Nanobody substitutions at the surface of TcmP

The target was the three-Cys-motif partner protein TcmP, from Bacillales: MAYGGKDNTIGEWSIDKLAFLEKYLPIFVNATKRALHRYYIDGFAGNGEWIHRETGEYVPGSATIALKYANDFTGLHFVEMDPDRVSNLKRLVKDFSTEHKAKVHQGDTNIILPEIMKGIHPKAPTFVFLDPSGDQLNWKTIESLANWKTELFILYPYHMTIARYLPNDKDELKDWQKGRLNNFFGTDEWYDIYTSNDRLYLLSELLNLYKSRLEKLGYSYCNVSEVFKNTTGQYLYYMIWVGKNAAGKKIMDWVYKQQNPQISLDI

The starting binder was this nanobody: EVQLVESGGGLVQPGGSLTLSCAASGFTFIGYIMAWYRQAPGKKRELVAFIFGNGGADYMDSVKGRFTISRDNAKNSVYLQMNSLRAEDTAVYYCAAFNVIQKTISWGQGTLVTVSS

The two are predicted to dock like this:
């Protein structure tokens, strides 16, 4: 379905990470209703809520959205490094009366997420929301999820790959930037792509490298959105969903057709 | 069939301004990255600027601050506003439509811009 009817608020939510998450979570719950256990993990949970800078209106964050479905999950895990945000996330967990199911973890997602997975049965469907503010998500962390029945929703940062770490003049590229990109892609193959392409093709080829490496981990189903700005800055990103299940792929294709029909018409 | 038709090229003095237009048809316009490339005599075709369906844009360094790419999704059109033109900007300018996911690009026939005193 084309998004939006006329100017209806709910049916016209923009194609952004929070609106997508809000639409997809009940679908994930229904699609996994036969499983004994199911989990939600938020790798970069943030404050859990925020105030729109321009309008002053309350906007629920990913954690608040997920907590609405806490009764449908065996467990929910929220990871955040900032102690003030951790304190607010714990308050939200308490406000939703979800302390028996939801845990807030303070620390680096790259360290904590593998530890969380040790407490999850490998066959338990697990939805992982990964919204880093930049290059904070290491490839090794994604690798640590590959042996579990996970679906990943990853925000791929255009700004980090094109604008910040890959200068037009390749003689300006520093060793620390190379190190960061090696950790982000889990390979140095991005370098030949960077040096062999103009910036438009570079964008496509780097995104395809990331997709292909996800597929090599066994995430055989992948959907990539249009570019978006984040809610707190002028930061461009793509939304990438990956999964291991053909049924999940069908659902995601249907969801994308409803939200973004120009992407879905590959007949 | 993707079709791209450029217009607005011409002769302009150094320091002058010119607006290029590109009318698009035959595809779902908002789903494509629209771009301007240029090819100067004896040189390779090079990327000048591109713009996502949602309006985010990027530019080559030599045109930043002088050129502005924009799009009107209701009119299936993309524009390049060129200010402070230099002799080095003389080229045939090509409109392009790029689908990142399918890795396909389509080209217009080009419009000539000559910057000469």
């Amino acid at each position: 379905m084309a998004y939006g009817g006329k100017d209806n608020t709910i049916g016209e939510w923009s194609i952004d990470k929070l609106a997508f998450l809000e639409k997809y979570l009940p679908i994930f719950v229904n699609a996994t209703k036969r499983a004994l256990h199911r989990y939600y993990i938020d790798g970069f949970a943030g404050n859990g809520e925020w105030i729109h800078r321009e309008t002053g209106e309350y906007v629920p964050g990913s954690a608040t959205i997920a907590l609405k479905y806490a009764n449908d999950f065996t467990g929910l895990h929220f990871v955040e490094m900032d102690p003030d945000r951790v304190s607010n996330l714990k308050r939200l967990v308490k406000d939703f009366s979800t302390e028996h199911k939801a845990k807030v973890h303070q620390g680096d997602t790259n360290i904590i997420l593998p530890e969380i997975m040790k407490g999850i049965h490998p066959k338990a469907p697990t939805f992982v929301f990964l919204d880093p503010s930049g290059d904070q998500l290491n490839w090794k962390t994604i690798e640590s999820l590959a042996n579990w029945k996970t679906e990943l929703f990853i925000l791929y940062p255009y700004h980090m790959t094109i604008a910040r770490y890959l200068p037009n003049d390749k003689d300006e590229l520093k060793d620390w930037q190379k190190g960061r990109l090696n950790n982000f892609f889990g390979t140095d193959e991005w370098y030949d792509i960077y040096t062999s392409n103009d910036r438009l093709y570079l964008l496509s080829e780097l995104l395809n490298l990331y997709k292909s490496r996800l597929e090599k981990l066994g995430y055989s189903y992948c959907n990539v959105s249009e570019v978006f700005k984040n809610t707190t800055g002028q930061y461009l990103y793509y939304m990438i969903w990956v999964g291991k299940n053909a049924a999940g792929k069908k659902i995601m294709d249907w969801v994308y057709k409803q939200q973004n029909p120009q992407i879905s018409l590959d007949i | 069939e993707v079709q791209l038709v450029e217009s607005g090229g011409g002769l302009v003095q150094p320091g002058g301004s010119l607006t290029l237009s590109c009318a698009a048809s035959g595809f779902t316009f908002i789903g494509y990255i629209m771009a301007w490339y240029r090819q100067a005599p004896g040189k390779k075709r090079e990327l000048v600027a591109f713009i996502f369906g949602n309006g985010g844009a990027d530019y080559m360094d030599s045109v930043k601050g002088r050129f502005t790419i924009s799009r009107d999704n209701a009119k299936n059109s993309v524009y390049l506003q060129m200010n402070s033109l230099r002799a080095e900007d003389t080229a045939v300018y090509y409109c392009a439509a790029f689908n990142v996911i399918q890795k396909t690009i389509s080209w217009g026939q080009g419009t000539l811009v000559t910057v000469s005193s």

The site centred on a TcmP helix carrying R199, L200, Y201, L203 and S204. Nanobody residues I33, Y37, L47, F50 and F98 gathered around the target's L200, while CDR2 and CDR3 also reached a neighbouring strand, at the target's V227 and V224 respectively. Numbering runs sequentially along each chain, without an antibody scheme.

All structures and binding effects here are model predictions, and experiments might show otherwise. Each mutant was built on and compared with the baseline, meaning the best design up to that point.

The first mutant, I33W/I101W, was predicted to weaken binding. In the starting nanobody, I33 in CDR1 lay against the target's L200, and I101 in CDR3 against its V224. The tryptophans may have been too bulky, but the mutant could not be placed reliably, and neither substitution could be singled out.

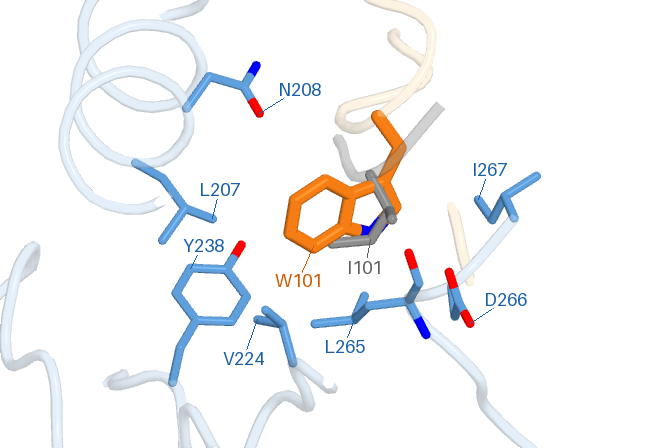
I101W is shown near target residues L207, V224 and Y238, with the old side chain gray, the new one orange and the target's residues blue. Each close-up shows one of several predicted models, with close polar atoms joined by dashes; the description keeps to bonds found in a majority of the models.

With F98L, predicted affinity was far lower. This CDR3 phenylalanine had covered L200, Y201 and S204 on the target helix. Leucine is also hydrophobic, but probably could not replace the broad, flat face of the ring. Its own contacts remained uncertain.

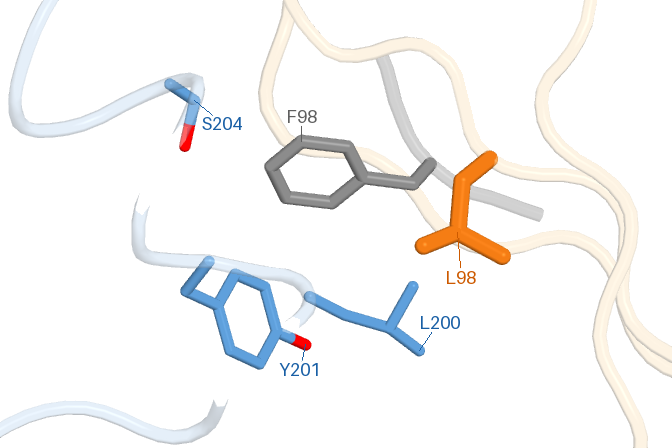
F98L is shown beside target residues L200, Y201 and S204.

F52L/N54F, in CDR2, was predicted to weaken binding greatly. F52 had rested against the target's Y158, L203, V227 and L236, and N54 had formed a hydrogen bond with the V227 backbone. No dependable binding geometry emerged. Shrinking the hydrophobic side chain, losing the hydrogen-bonding amide, or both could have been responsible.

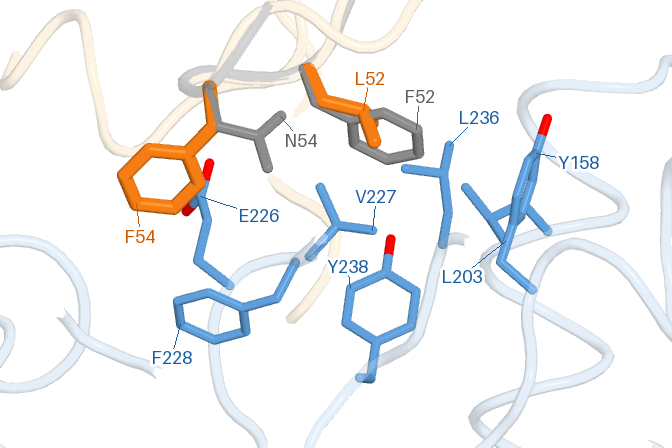
F52L/N54F is overlaid on the baseline pose near target residues Y158, V227 and L236.

N54K/F98Q also had much lower predicted affinity. It replaced the asparagine that bonded to the target's V227 backbone with a long, charged lysine, and the ring over the target's L200 and Y201 with a polar amide. Glutamine seemed poorly suited to that hydrophobic surface, though the complex was too uncertain to confirm this and the two effects were not separated.

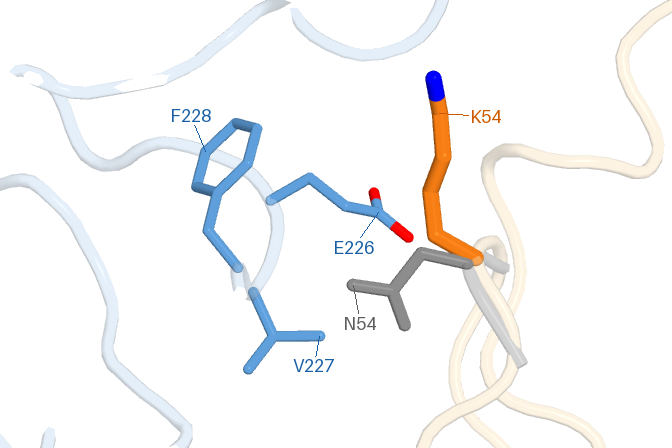
N54K is overlaid on the baseline pose beside target residues E226, V227 and F228.

For I33M/F52I, the prediction was a large loss of affinity. Flexible methionine replaced the branched side chain on the target's L200, and isoleucine replaced the ring among its Y158, L203 and L236. There was no trustworthy pose to inspect. Since both positions stayed hydrophobic, shape probably mattered at one or both.

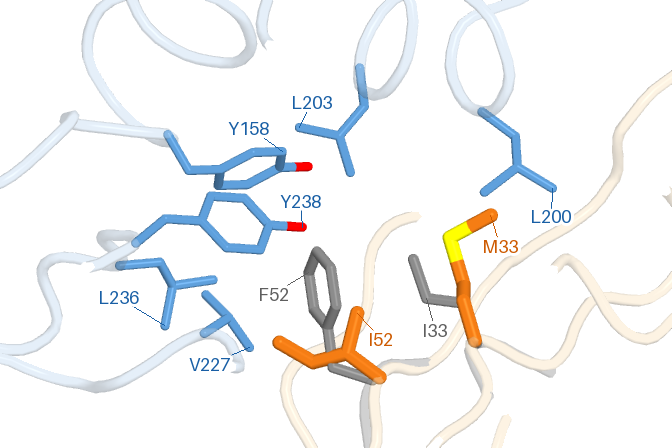
I33M/F52I is superimposed on the baseline pose with target residues Y158, L200, L203 and L236.

F98I was predicted to weaken binding sharply. Like leucine before it, isoleucine left the nanobody without a reliable placement. Two different aliphatic replacements, each made alone, now suggested that the patch formed by the target's L200, Y201 and S204 favored the size or flatness of phenylalanine.

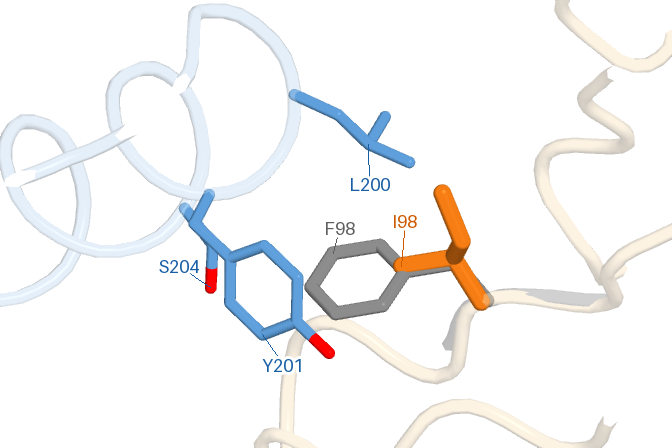
F98I is superimposed on the baseline pose with target residues L200, Y201 and S204.

Predicted affinity fell steeply with A35W, in CDR1. The alanine had only grazed the target's L200, which other nanobody side chains already surrounded. A light contact need not mean spare room, and tryptophan may have crowded this cluster, although its position could not be established.

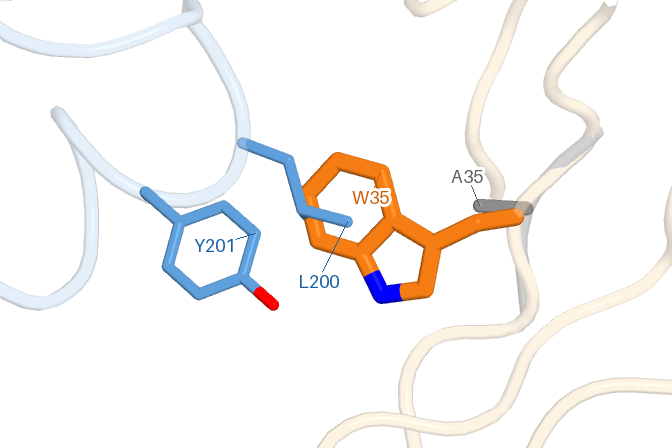
A35W is laid onto the baseline pose next to target residues L200 and Y201.

F50K/D58T, in CDR2, was predicted to bind far more weakly. F50 had pressed against the target's L200, while D58 made a salt bridge with its R199 and a hydrogen bond with its Y158. The pair removed a ring and a negative charge and added a positive charge, plausibly a poor match near arginine. The modelled complex was unreliable, and the starting design remained the baseline.

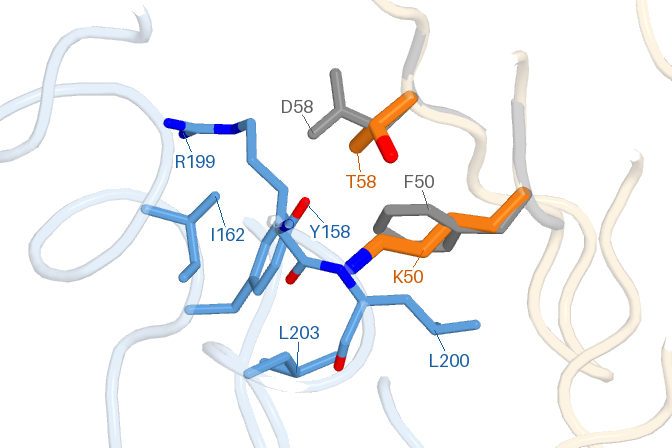
F50K/D58T is laid onto the baseline pose near target residues Y158, R199 and L200.

G56I/I101L was predicted to strengthen binding. G56 in CDR2 had made no consistent contact, whereas isoleucine reached the target's H159. At nanobody position 101, leucine kept the contact with the target's V224. The pose also shifted, and the nanobody's F52 lost touch with the target's V227. The added packing on H159 was a plausible source of the gain, though it was not tested alone. Both substitutions entered the baseline.

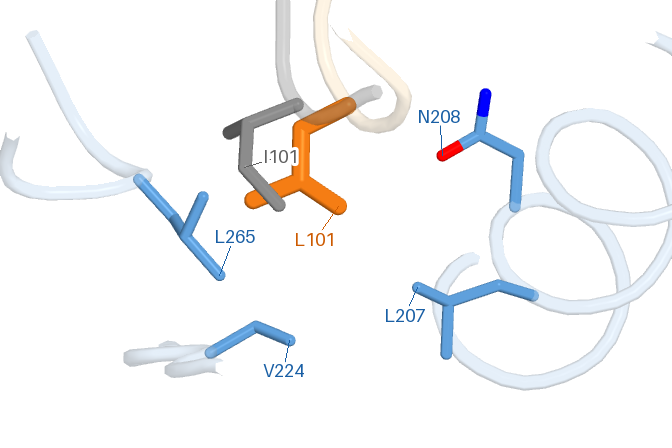
I101L is shown near target residues L207, N208, V224 and L265.

With G31D, predicted affinity was higher again, and the substitution was kept. The CDR1 glycine had no regular partner on the target, and aspartate only brushed the target's E226 and I263. Such faint contacts, one with another acidic residue, did not explain the gain.

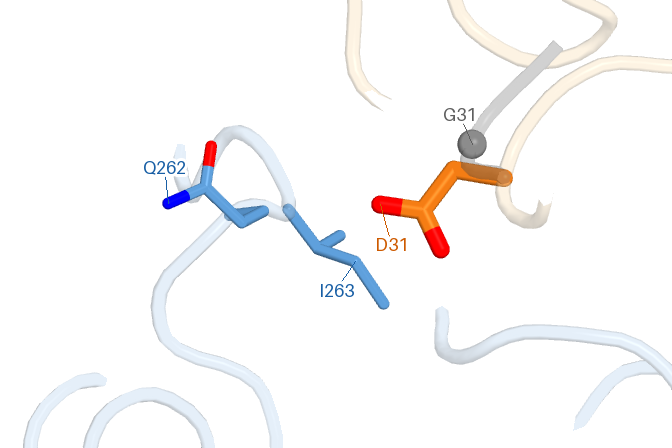
G31D is shown beside target residues Q262 and I263.

K103Y, in CDR3, was predicted to weaken binding greatly. Lysine had lain along the target's Y201, S204 and E205, forming a salt bridge with E205. Tyrosine touched the same residues but offered a hydrogen bond in place of the charge pair, which suggested that the positive charge mattered. Other changes may have contributed: the nanobody's F52 and I56 lost the target's H159, V100 lost the target's Y238, and D31 came close to the like charge of the target's E226.

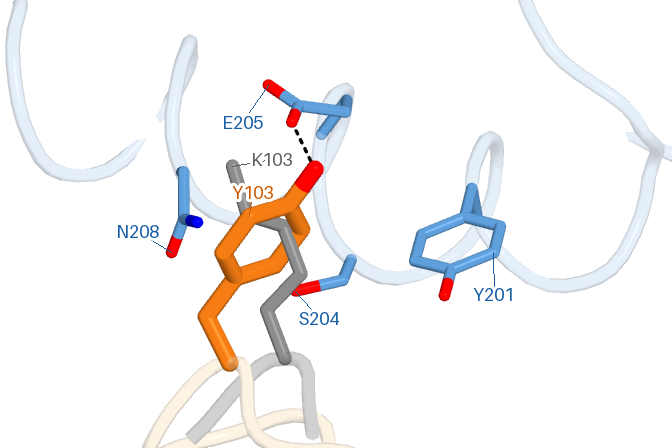
K103Y is shown with target residues Y201, S204, E205 and N208.

F98E/V100W gave far lower predicted affinity. In the baseline, F98 covered the target's L200, Y201 and S204, while V100 fitted against its L203, S204 and Y238 and made a backbone hydrogen bond to S204. Burying a carboxylate is costly, and tryptophan needs much more room than valine. Either could explain the loss, but no credible pose was available to check.

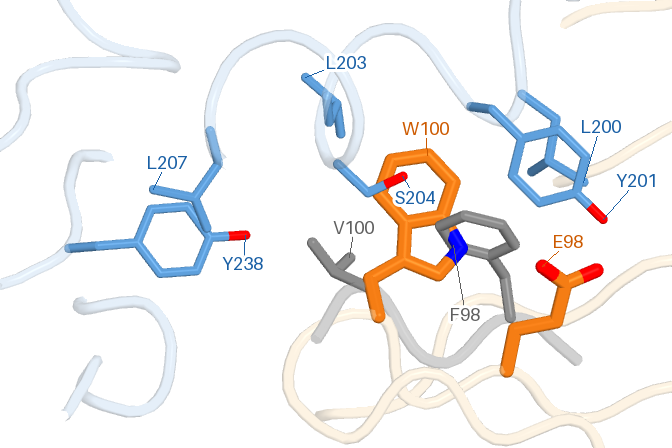
F98E/V100W is shown among target residues L200, Y201, S204 and Y238.

I33V/L101I had higher predicted affinity and became the baseline. The smaller valine still met the target's L200. Position 101 returned to its starting isoleucine, now touching the target's S225 and Y238 as well as the V224 that leucine had reached. The nanobody's framework residue M60 also gained a contact with the target's R199. The overall fit seemed closer, though the credit could not be divided between the substitutions.

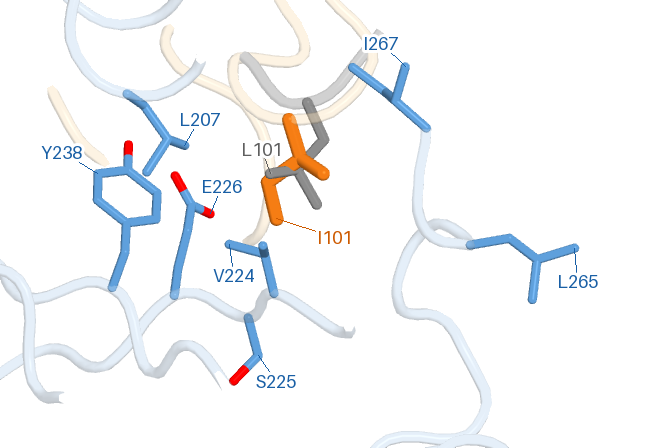
L101I is shown near target residues V224, S225 and Y238.

A large drop in predicted affinity followed I56L/I101D. I56 had leaned on the target's H159 and Q234, and I101 on its V224, S225 and Y238. Aspartate on that largely hydrophobic patch looked like the harsher change, but leucine's different branching could also have mattered. How this mutant would sit was unclear.

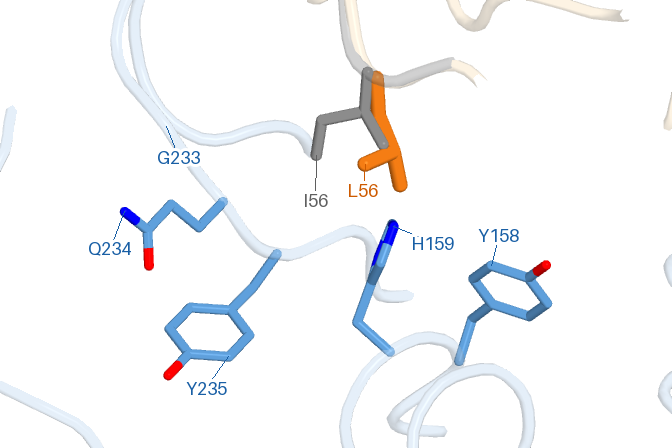
I56L is overlaid on the baseline pose near target residues H159 and Q234.

F52Y/G53Y was predicted to weaken binding severely. F52 had nestled among the target's Y158, H159, L203 and L236, while G53 lay just within reach of its F228. Adding a hydroxyl and a whole aromatic side chain at adjacent positions may have crowded the site or reshaped CDR2, though the structure was too doubtful to tell.

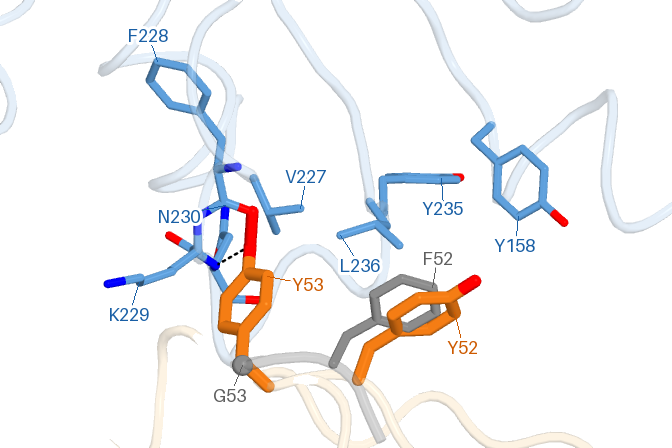
F52Y/G53Y is shown with target residues Y158, F228 and L236.

D31H left predicted affinity essentially unchanged, so aspartate stayed. Histidine settled against the target's I263, where aspartate had only skimmed E226, Q262 and I263. The firmer contact brought no clear benefit, and a negative charge at this position appeared dispensable.

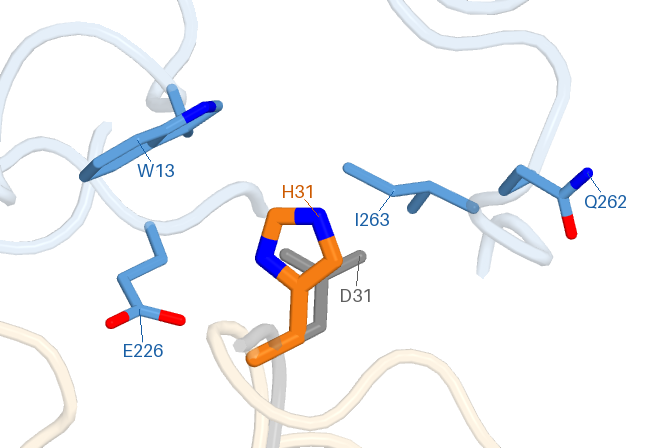
D31H is shown near target residues E226, Q262 and I263.

The best design overall differed from the start by G31D/I33V/G56I. Its interface was modelled with confidence, and its predicted affinity was far higher than that of the starting nanobody.

Its sequence was: EVQLVESGGGLVQPGGSLTLSCAASGFTFIDYVMAWYRQAPGKKRELVAFIFGNGIADYMDSVKGRFTISRDNAKNSVYLQMNSLRAEDTAVYYCAAFNVIQKTISWGQGTLVTVSS

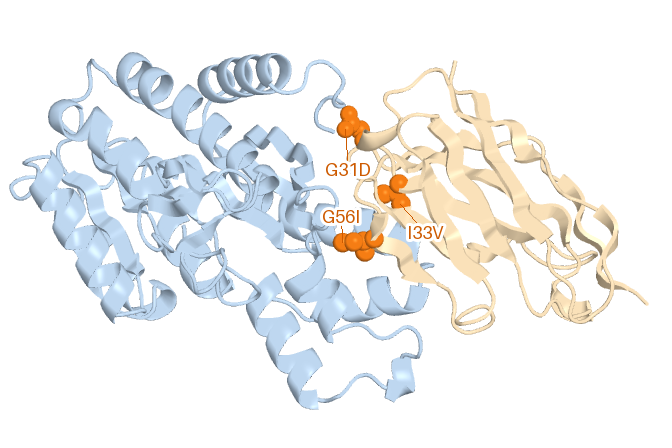
The whole final complex is shown with the target pale blue, the nanobody pale orange and the side chains changed by G31D/I33V/G56I as orange spheres.

Taken together, the predictions favored a hydrophobic cradle for the target's L200, built from nanobody residues V33, Y37, L47, F50 and F98, with a small alanine at position 35. The case for phenylalanine was clearest at 98, where even single hydrophobic replacements fared badly. Keeping the nanobody's F52 was also favored, although it was only ever changed alongside another residue.

Around that core, the preferred nanobody had branched hydrophobic side chains: I56 against the target's H159, and V100 and I101 around its Y238. It also kept complementary charges, with K103 facing the target's E205 and, on less direct evidence, D58 facing its R199. Position 31 accepted aspartate or histidine. The predictions argued against tryptophan at 35, giving up the ring at 98 and trading the charge at 103 for tyrosine. From paired substitutions only, they also discouraged large aromatics at 33, 53, 54, 100 and 101, and charged side chains at the hydrophobic contacts made by 50, 98 and 101.